# Tuning a minibinder against a thioesterase domain-containing protein

A tryptophan on a beta strand marks our site on the target, a thioesterase domain-containing protein from Rhodobacterales. Around it lie charged strand residues and loops dotted with prolines and glutamines. A 78-residue minibinder covers this surface with its first and third helices.

Target: MPEVPFGIARSEQVIGLSGLEAIRAIPTGALPAPPMARTMQQWIEAAEKGRAEFRGTPSKEYLNPMGLVHGGWAMALLDNAMGGAVQTILDAGEKYVSLGTEVKFLRPITAKSGQVRAFGTVIDRTRQSASAEARIEDQSGRILATGTSTCALSRAVPAASSKPEVQA

Starting binder: GKTSKELYKIHRKLYDEQNEKEKQYYSGKITKEEILKFLEKLIKDLEKLIEEAKDHPYIQWKAKQQLRVAEEEYEDIK

Co-folded model of the target and the binder:
């Protein structure tokens, strides 16, 4: 194996990058994808200011007892899309944490759903908060689930250090 | 060989093409024979991308995910 494509970026790799610059470096492999992307088969595909596109491939390993993809898998994908959207509006040295997430499941995800896409969008930003929404679509464009999230924004303040931290 | 940026663009194009073609099939705009022929070509293109991405393990991993989905879709429609 030439190199490990999954991991947590080191501080020196992300120092001085805006949230948008950092998240855009993941799709090409310039920065490592987070480990959960491999485990859950959910990844950042594209981003622009205030918006993020995630993609996901369900697995038979994610089925609930009814044989449907577990709602937790969908919740993780929505959280990725909303957090990714918030990440895109952060200056270097800022970070976010989710405070609350609401999800509505509109249609089941099944083994036949194949590839799904999640689109996150920032709704509003104040000085210390941001809100976002997201949806998951199947390949026909039907909405499978929706979510909203509120995030707290802060600046990483390590003593005597100017290195920013990237928060997923 | 190709750069990571070139390989990313190739994978992104193949992913988008699959989504668009499947959308056409499930909305009735193309036939079963047309989607199967598309998927056969897509599978070959993905196999080529996977080979070209040997030194780019993240992009190779993404292409392998798409290949598995394309193969499953082919068998489900066939």
């Amino acid at each position: 194996m030439p190199e490990v494509p999954f991991g947590i970026a080191r501080s020196e790799q992300v120092i001085g990058l805006s949230g948008l610059e950092a998240i855009r470096a993941i799709p090409t492999g310039a920065l490592p994808a987070p480990p959960m992307a491999r485990t859950m088969q959910q990844w950042i595909e594209a981003a622009e200011k205030g918006r993020a596109e995630f993609r996901g491939t369900p697995s038979k390993e994610y089925l609930n007892p009814m044989g449907l993809v577990h709602g937790g898998w969908a919740m993780a994908l929505l959280d990725n899309a909303m957090g990714g959207a918030v990440q895109t509006i952060l200056d270097a040295g800022e970070k976010y944490v989710s405070l609350g997430t609401e999800v509505k499941f509109l249609r089941p995800i099944t083994a036949k759903s194949g590839q799904v896409r999640a689109f996150g969008t920032v709704i509003d930003r104040t000085r210390q908060s941001a809100s976002a929404e997201a949806r998951i679509e199947d390949q026909s464009g039907r909405i499978l689930a929706t979510g909203t999230s509120t995030c707290a924004l802060s600046r990483a303040v390590p003593a005597a250090s100017s290195k920013p931290e990237v928060q997923a | 060989g190709k750069t990571s940026k070139e390989l990313y663009k190739i994978h992104r194009k193949l992913y988008d093409e699959q989504n668009e073609k499947e959308k056409q099939y499930y909305s009735g705009k193309i036939t079963k024979e047309e989607i199967l022929k598309f998927l056969e070509k897509l599978i070959k293109d993905l196999e080529k991308l996977i080979e070209e991405a040997k030194d780019h393990p993240y992009i190779q991993w993404k292409a392998k995910q798409q290949l598995r989905v394309a193969e499953e879709e082919y068998e489900d429609i066939k």

All structures and binding outcomes here are computed, not measured. Each mutant changes only the binder and is compared with the parent sequence, the best design so far.

## Tyr8 to Met, Arg12 to Asn

On helix 1, Tyr8 rests against target Pro27 and Thr28 and hydrogen-bonds to the Glu45 backbone. Binder Arg12 forms salt bridges with target Glu45 and Glu53, close to the like-charged Arg55. How do Met8 and Asn12 affect recognition?

Prediction: Recognition suffers badly. No reliable complex emerges, plausibly because ring packing and charge pairing disappear together.

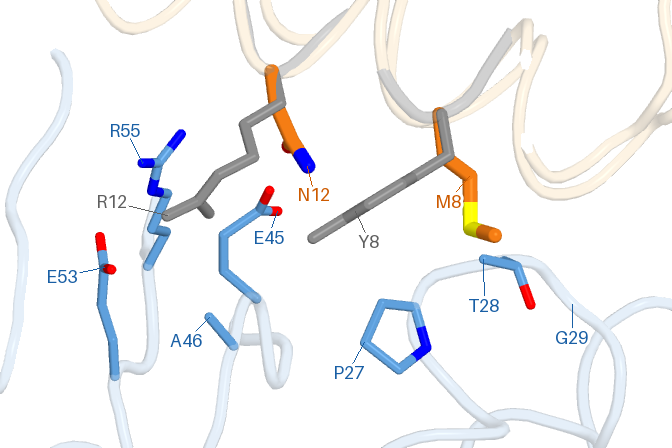
Tyr8 to Met and Arg12 to Asn overlaid on the parent's pose, with old side chains gray, new ones orange, and target residues including Pro27, Glu45 and Glu53 blue. Dashes in these pictures mark polar contacts in a single prediction; only those that persist from model to model count as bonds in the text.

## Asp55 to Asn

Asp55, in a binder loop, grazes target Glu3. Does the Asn55 mutant retain, exceed or fall short of the parent's binding?

Prediction: It retains it. Asparagine just brushes target Pro2, so this peripheral charge seems dispensable.

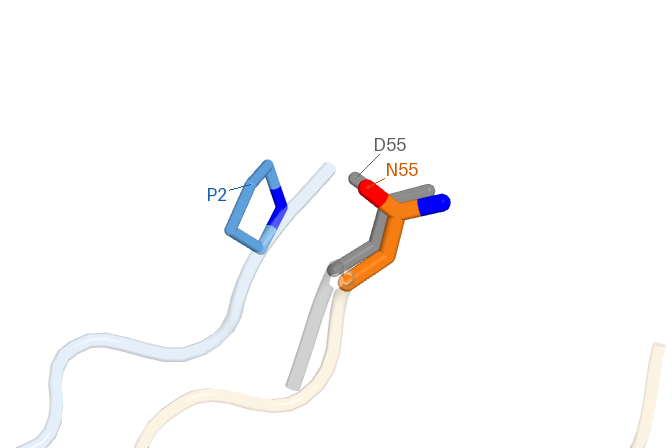
Asp55 to Asn beside target Pro2.

## Tyr15 to Phe

Tyr15, on helix 1, lies against target Trp43, Arg55 and Gln115. Is the Phe15 mutant a stronger binder?

Prediction: Yes, stronger. Phenylalanine keeps those partners, adds target Arg117 and hydrogen-bonds through its backbone to Gln115. Without the hydroxyl, the ring may settle more snugly. Phe15 joins the parent sequence.

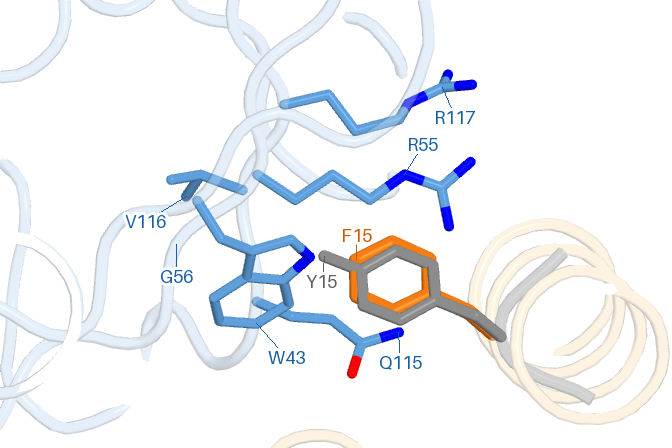
Tyr15 to Phe among target Trp43, Arg55, Gln115 and Arg117.

## Arg12 to Leu, Asn19 to Asp

Arg12 pairs with the target's glutamates, while Asn19, further along helix 1, hydrogen-bonds to target Gln115 and touches Gln139. What do Leu12 and Asp19 do to recognition?

Prediction: It deteriorates sharply. The binder finds no dependable placement, perhaps because it loses salt bridges and a hydrogen-bond donor at once.

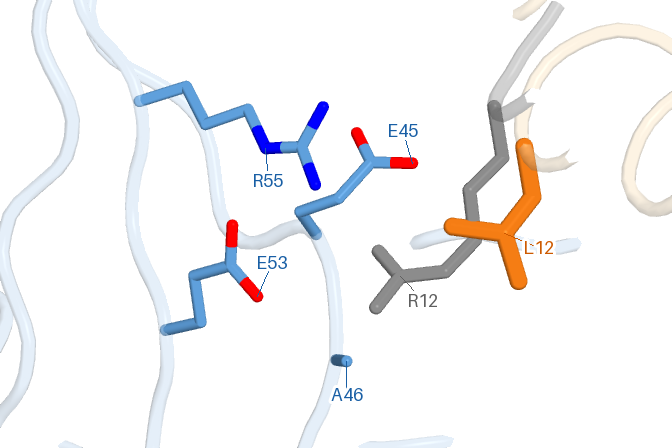
Arg12 to Leu near target Glu45, Glu53 and Arg55.

## Tyr8 to His, Gln18 to Phe

Tyr8 spans target Pro27, Thr28 and Glu45, while Gln18, also on binder helix 1, skims target Gln115. Does this mutant match, beat or trail the parent's binding?

Prediction: It trails far behind. His8 keeps only target Thr28, and binder Phe18 finds no lasting partner. The smaller ring may be unable to cover tyrosine's span.

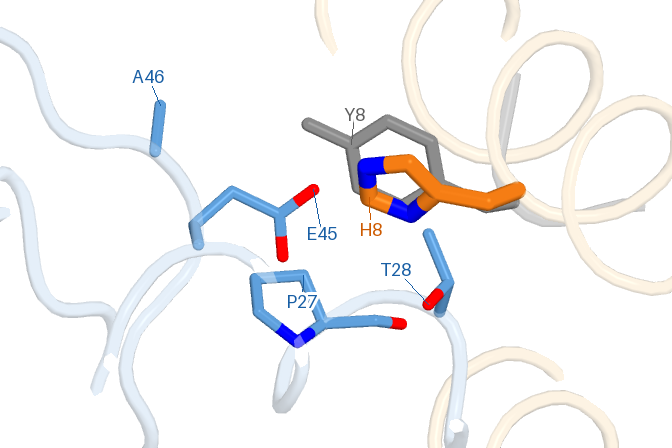
Tyr8 to His with target Pro27, Thr28 and Glu45.

## Arg12 to Lys, Tyr58 to Asn

Arg12 engages the target's glutamates, and Tyr58, on binder helix 3, nestles among target Pro5, Phe6, Pro27 and Ala33. Do Lys12 and Asn58 make a stronger binder?

Prediction: No, a much weaker one, with no convincing bound structure. Lysine preserves the charge, so the likely losses are arginine's shape, tyrosine's hydrophobic packing, or both.

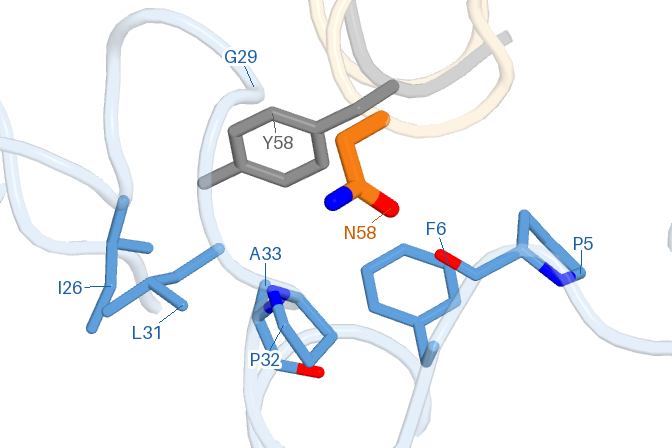
Tyr58 to Asn beside target Pro5, Phe6 and Ala33.

## Phe15 to Asp, Asp55 to Asn

Phe15 sits against target Trp43, Arg55, Gln115 and Arg117, while binder Asp55 hardly reaches target Glu3. How does recognition respond to Asp15 and Asn55?

Prediction: It drops steeply. Asp15 makes a salt bridge to target Arg55 and a hydrogen bond to Gln115, but these apparently cannot replace the ring's packing. Binder Asn55 was neutral alone, which points to position 15.

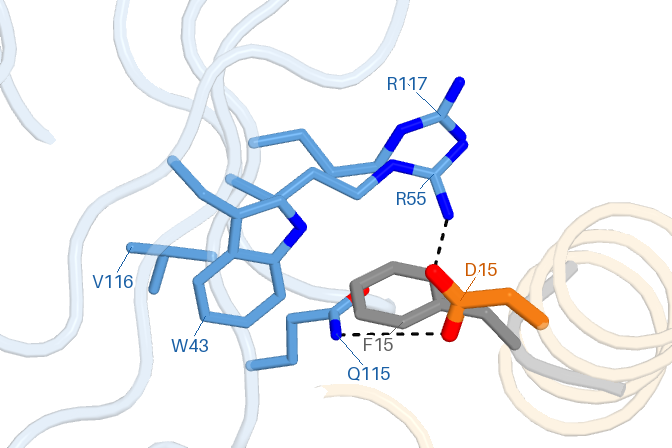
Phe15 to Asp among target Trp43, Arg55 and Gln115.

## Arg12 to Leu

Arg12 leans on target Glu45 and pairs with both it and Glu53. With leucine as the only change, is binding retained, exceeded or reduced?

Prediction: It is greatly reduced. Leucine still touches target Glu45 but cannot form salt bridges, and binder Phe15 slips off target Trp43. Packing alone seems insufficient at this acidic patch.

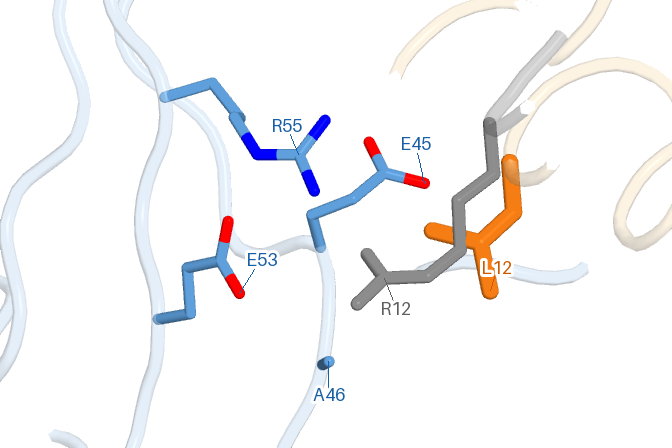
Arg12 to Leu facing target Glu45, Glu53 and Arg55.

## Trp61 to Val

Trp61, on helix 3, fits against target Phe6, Arg38, Gln41 and Trp43. Is the Val61 mutant a stronger binder?

Prediction: No, it is far weaker. No trustworthy docked arrangement appears, and valine is probably too small to fill in for the broad indole ring.

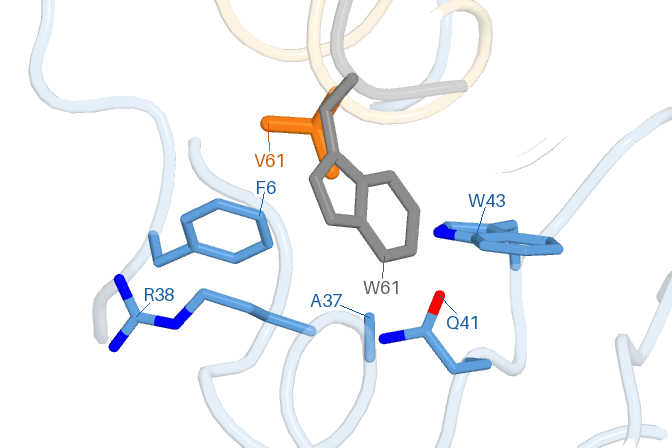
Trp61 to Val among target Phe6, Arg38, Gln41 and Trp43.

## Arg12 to Phe, Gln65 to Tyr

Arg12 holds the target's acidic patch, while Gln65, on binder helix 3, lightly touches target Gln41 and Thr57. What effect do aromatic rings at both positions have on recognition?

Prediction: It suffers heavily. The model cannot place the binder with confidence. Lost salt bridges could explain this, though Tyr65 may contribute.

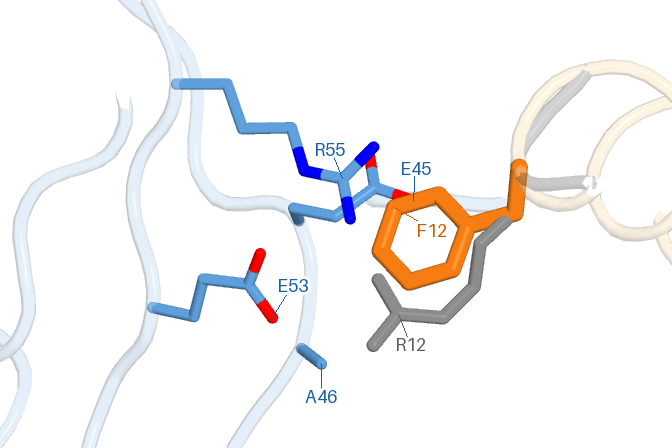
Arg12 to Phe overlaid on the parent's pose, near target Glu45, Glu53 and Arg55.

## Tyr8 to His, Gln18 to Ile

Tyr8 links the target's Pro27 loop to its Glu45 backbone, and binder Gln18 only grazes target Gln115. Do His8 and Ile18 preserve, raise or lower binding?

Prediction: They lower it substantially. His8 keeps the loop packing but hydrogen-bonds to the target's Pro27 backbone instead, and binder Ile18 has no stable contact. Binder Arg12 also loses target Glu53, suggesting a loosened helix 1.

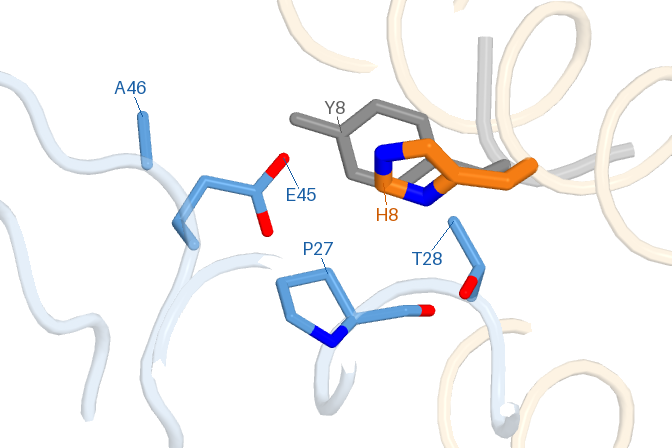
Tyr8 to His beside target Pro27, Thr28 and Glu45.

## Asp55 to Asn, Glu73 to Ser

Asp55 brushes target Glu3, and Glu73, on binder helix 3, has no persistent target contact. Is this mutant a stronger binder?

Prediction: Yes, stronger. Neither new residue gains a partner. Elsewhere, binder Val69 picks up target Gln115, while binder Lys62 loses its salt bridge to target Glu45. Asn55's earlier neutrality hints at Ser73, but the contacts don't explain the gain. Both mutations carry forward.

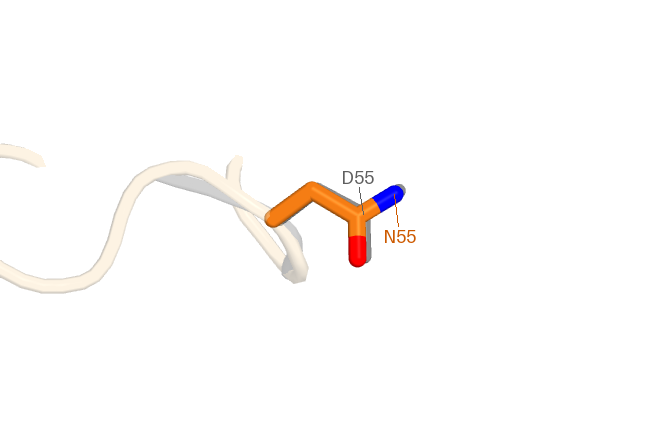
Asp55 to Asn, with no target residue close enough to draw.

## Tyr8 to His, Val69 to Ser

Tyr8 contacts target Pro27, Thr28 and Glu45, while Val69, on binder helix 3, now covers target Thr57, Gly114 and Gln115. How do His8 and Ser69 change recognition?

Prediction: It becomes much poorer. Histidine keeps only target Pro27, and serine only target Gln115. Thinner packing at either position could be responsible.

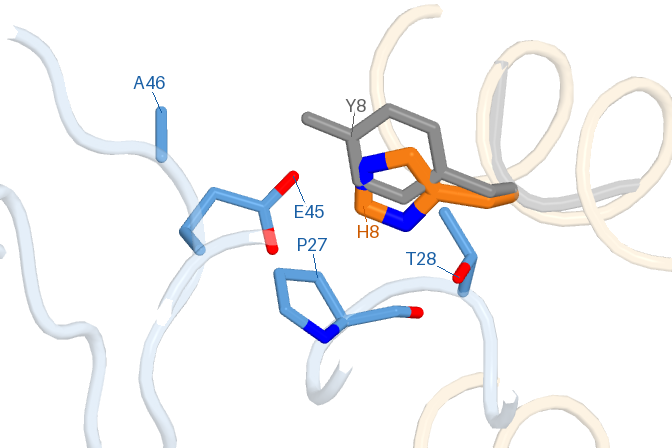
Tyr8 to His near target Pro27, Thr28 and Glu45.

## Lys5 to Glu, Glu22 to Met

At opposite ends of helix 1, Lys5 skims target Thr28 and binder Glu22 hydrogen-bonds to target Gln139. Does this mutant retain, exceed or fall short of the parent's binding?

Prediction: It exceeds it. Glu5 stays marginal, while Met22 lies against target Gln139, which gains a hydrogen bond with binder Asn19. A better fit around that loop may help, though neither mutation is tested alone. Both enter the parent sequence.

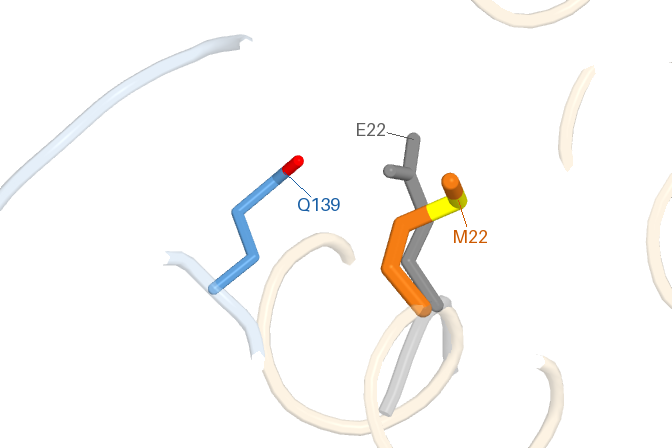
Glu22 to Met beside target Gln139.

## Arg12 to Gln, Asn19 to Trp

Arg12 pairs with target Glu45 and Glu53, and binder Asn19 hydrogen-bonds to target Gln115 and Gln139. Do Gln12 and Trp19 give a stronger binder?

Prediction: No, a weaker one. Glutamine touches target Glu45 and hydrogen-bonds to Arg55, while tryptophan spreads over target Val116, Arg117, Asp138 and Gln139. These contacts may partly offset the salt bridges lost from binder Arg12 and Asp16.

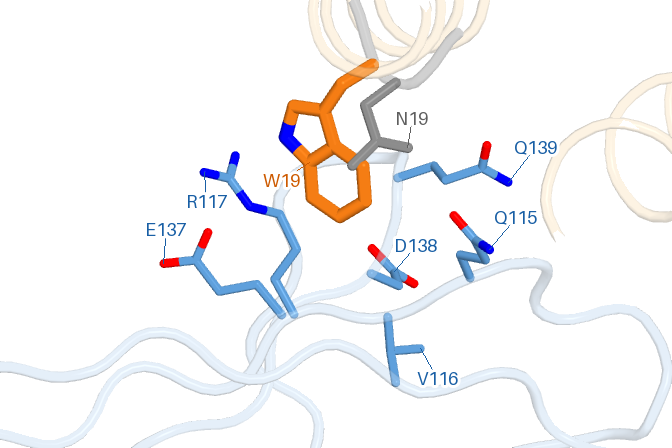
Asn19 to Trp among target Val116, Arg117, Asp138 and Gln139.

## Tyr8 to Trp, Asp76 to Ala

Tyr8 meets target Pro27, Thr28 and the Glu45 backbone, while Asp76, late in binder helix 3, grazes target Lys112. What happens to recognition with Trp8 and Ala76?

Prediction: It worsens greatly. Tryptophan keeps the loop packing and hydrogen-bonds to target Glu45, though no longer to its backbone. Alanine makes no steady contact. That backbone bond may matter, since no position 8 replacement is seen to keep it.

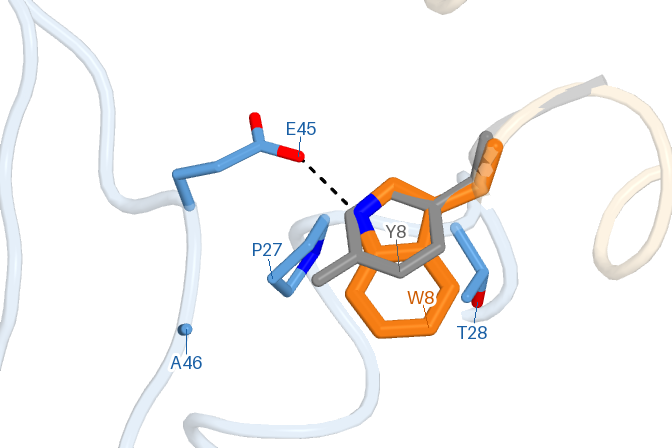
Tyr8 to Trp with target Pro27, Thr28 and Glu45.

## What this target wants

The best design combines Lys5 to Glu, Tyr15 to Phe, Glu22 to Met, Asp55 to Asn and Glu73 to Ser. Its interface is confidently modelled, and its predicted binding is far better than the starting binder's.

Final binder: GKTSEELYKIHRKLFDEQNEKMKQYYSGKITKEEILKFLEKLIKDLEKLIEEAKNHPYIQWKAKQQLRVAEESYEDIK

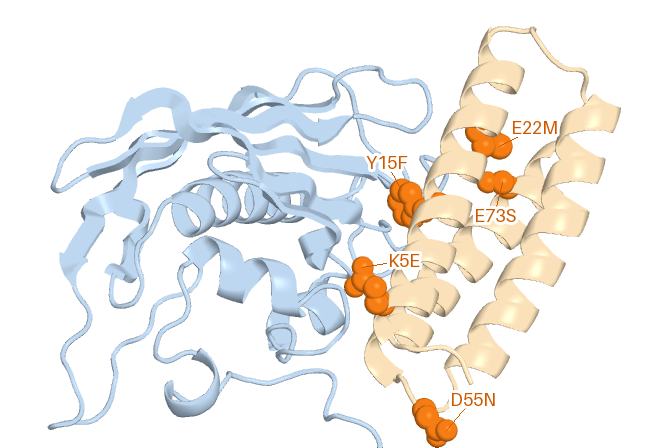
The final complex, with the target pale blue, the binder pale orange and side chains that differ from the start as orange spheres.

On helix 1, the predictions favor Phe15 against target Trp43, and Arg12 opposite target Glu45 and Glu53. They also favor Tyr8 and Asn19 for their hydrogen bonds, though neither is ever changed alone. Met22 appears to suit the target's Gln139 loop.

On helix 3, they favor a large ring, Trp61, against target Phe6 and Trp43. Paired mutations suggest keeping the binder's aromatic Tyr58 and hydrophobic Val69 too.

The changes to avoid, by these predictions, are shrinking the aromatic anchors, putting an acid at position 15, or removing the positive charge at position 12. A new polar contact seems a poor trade for a well-seated ring.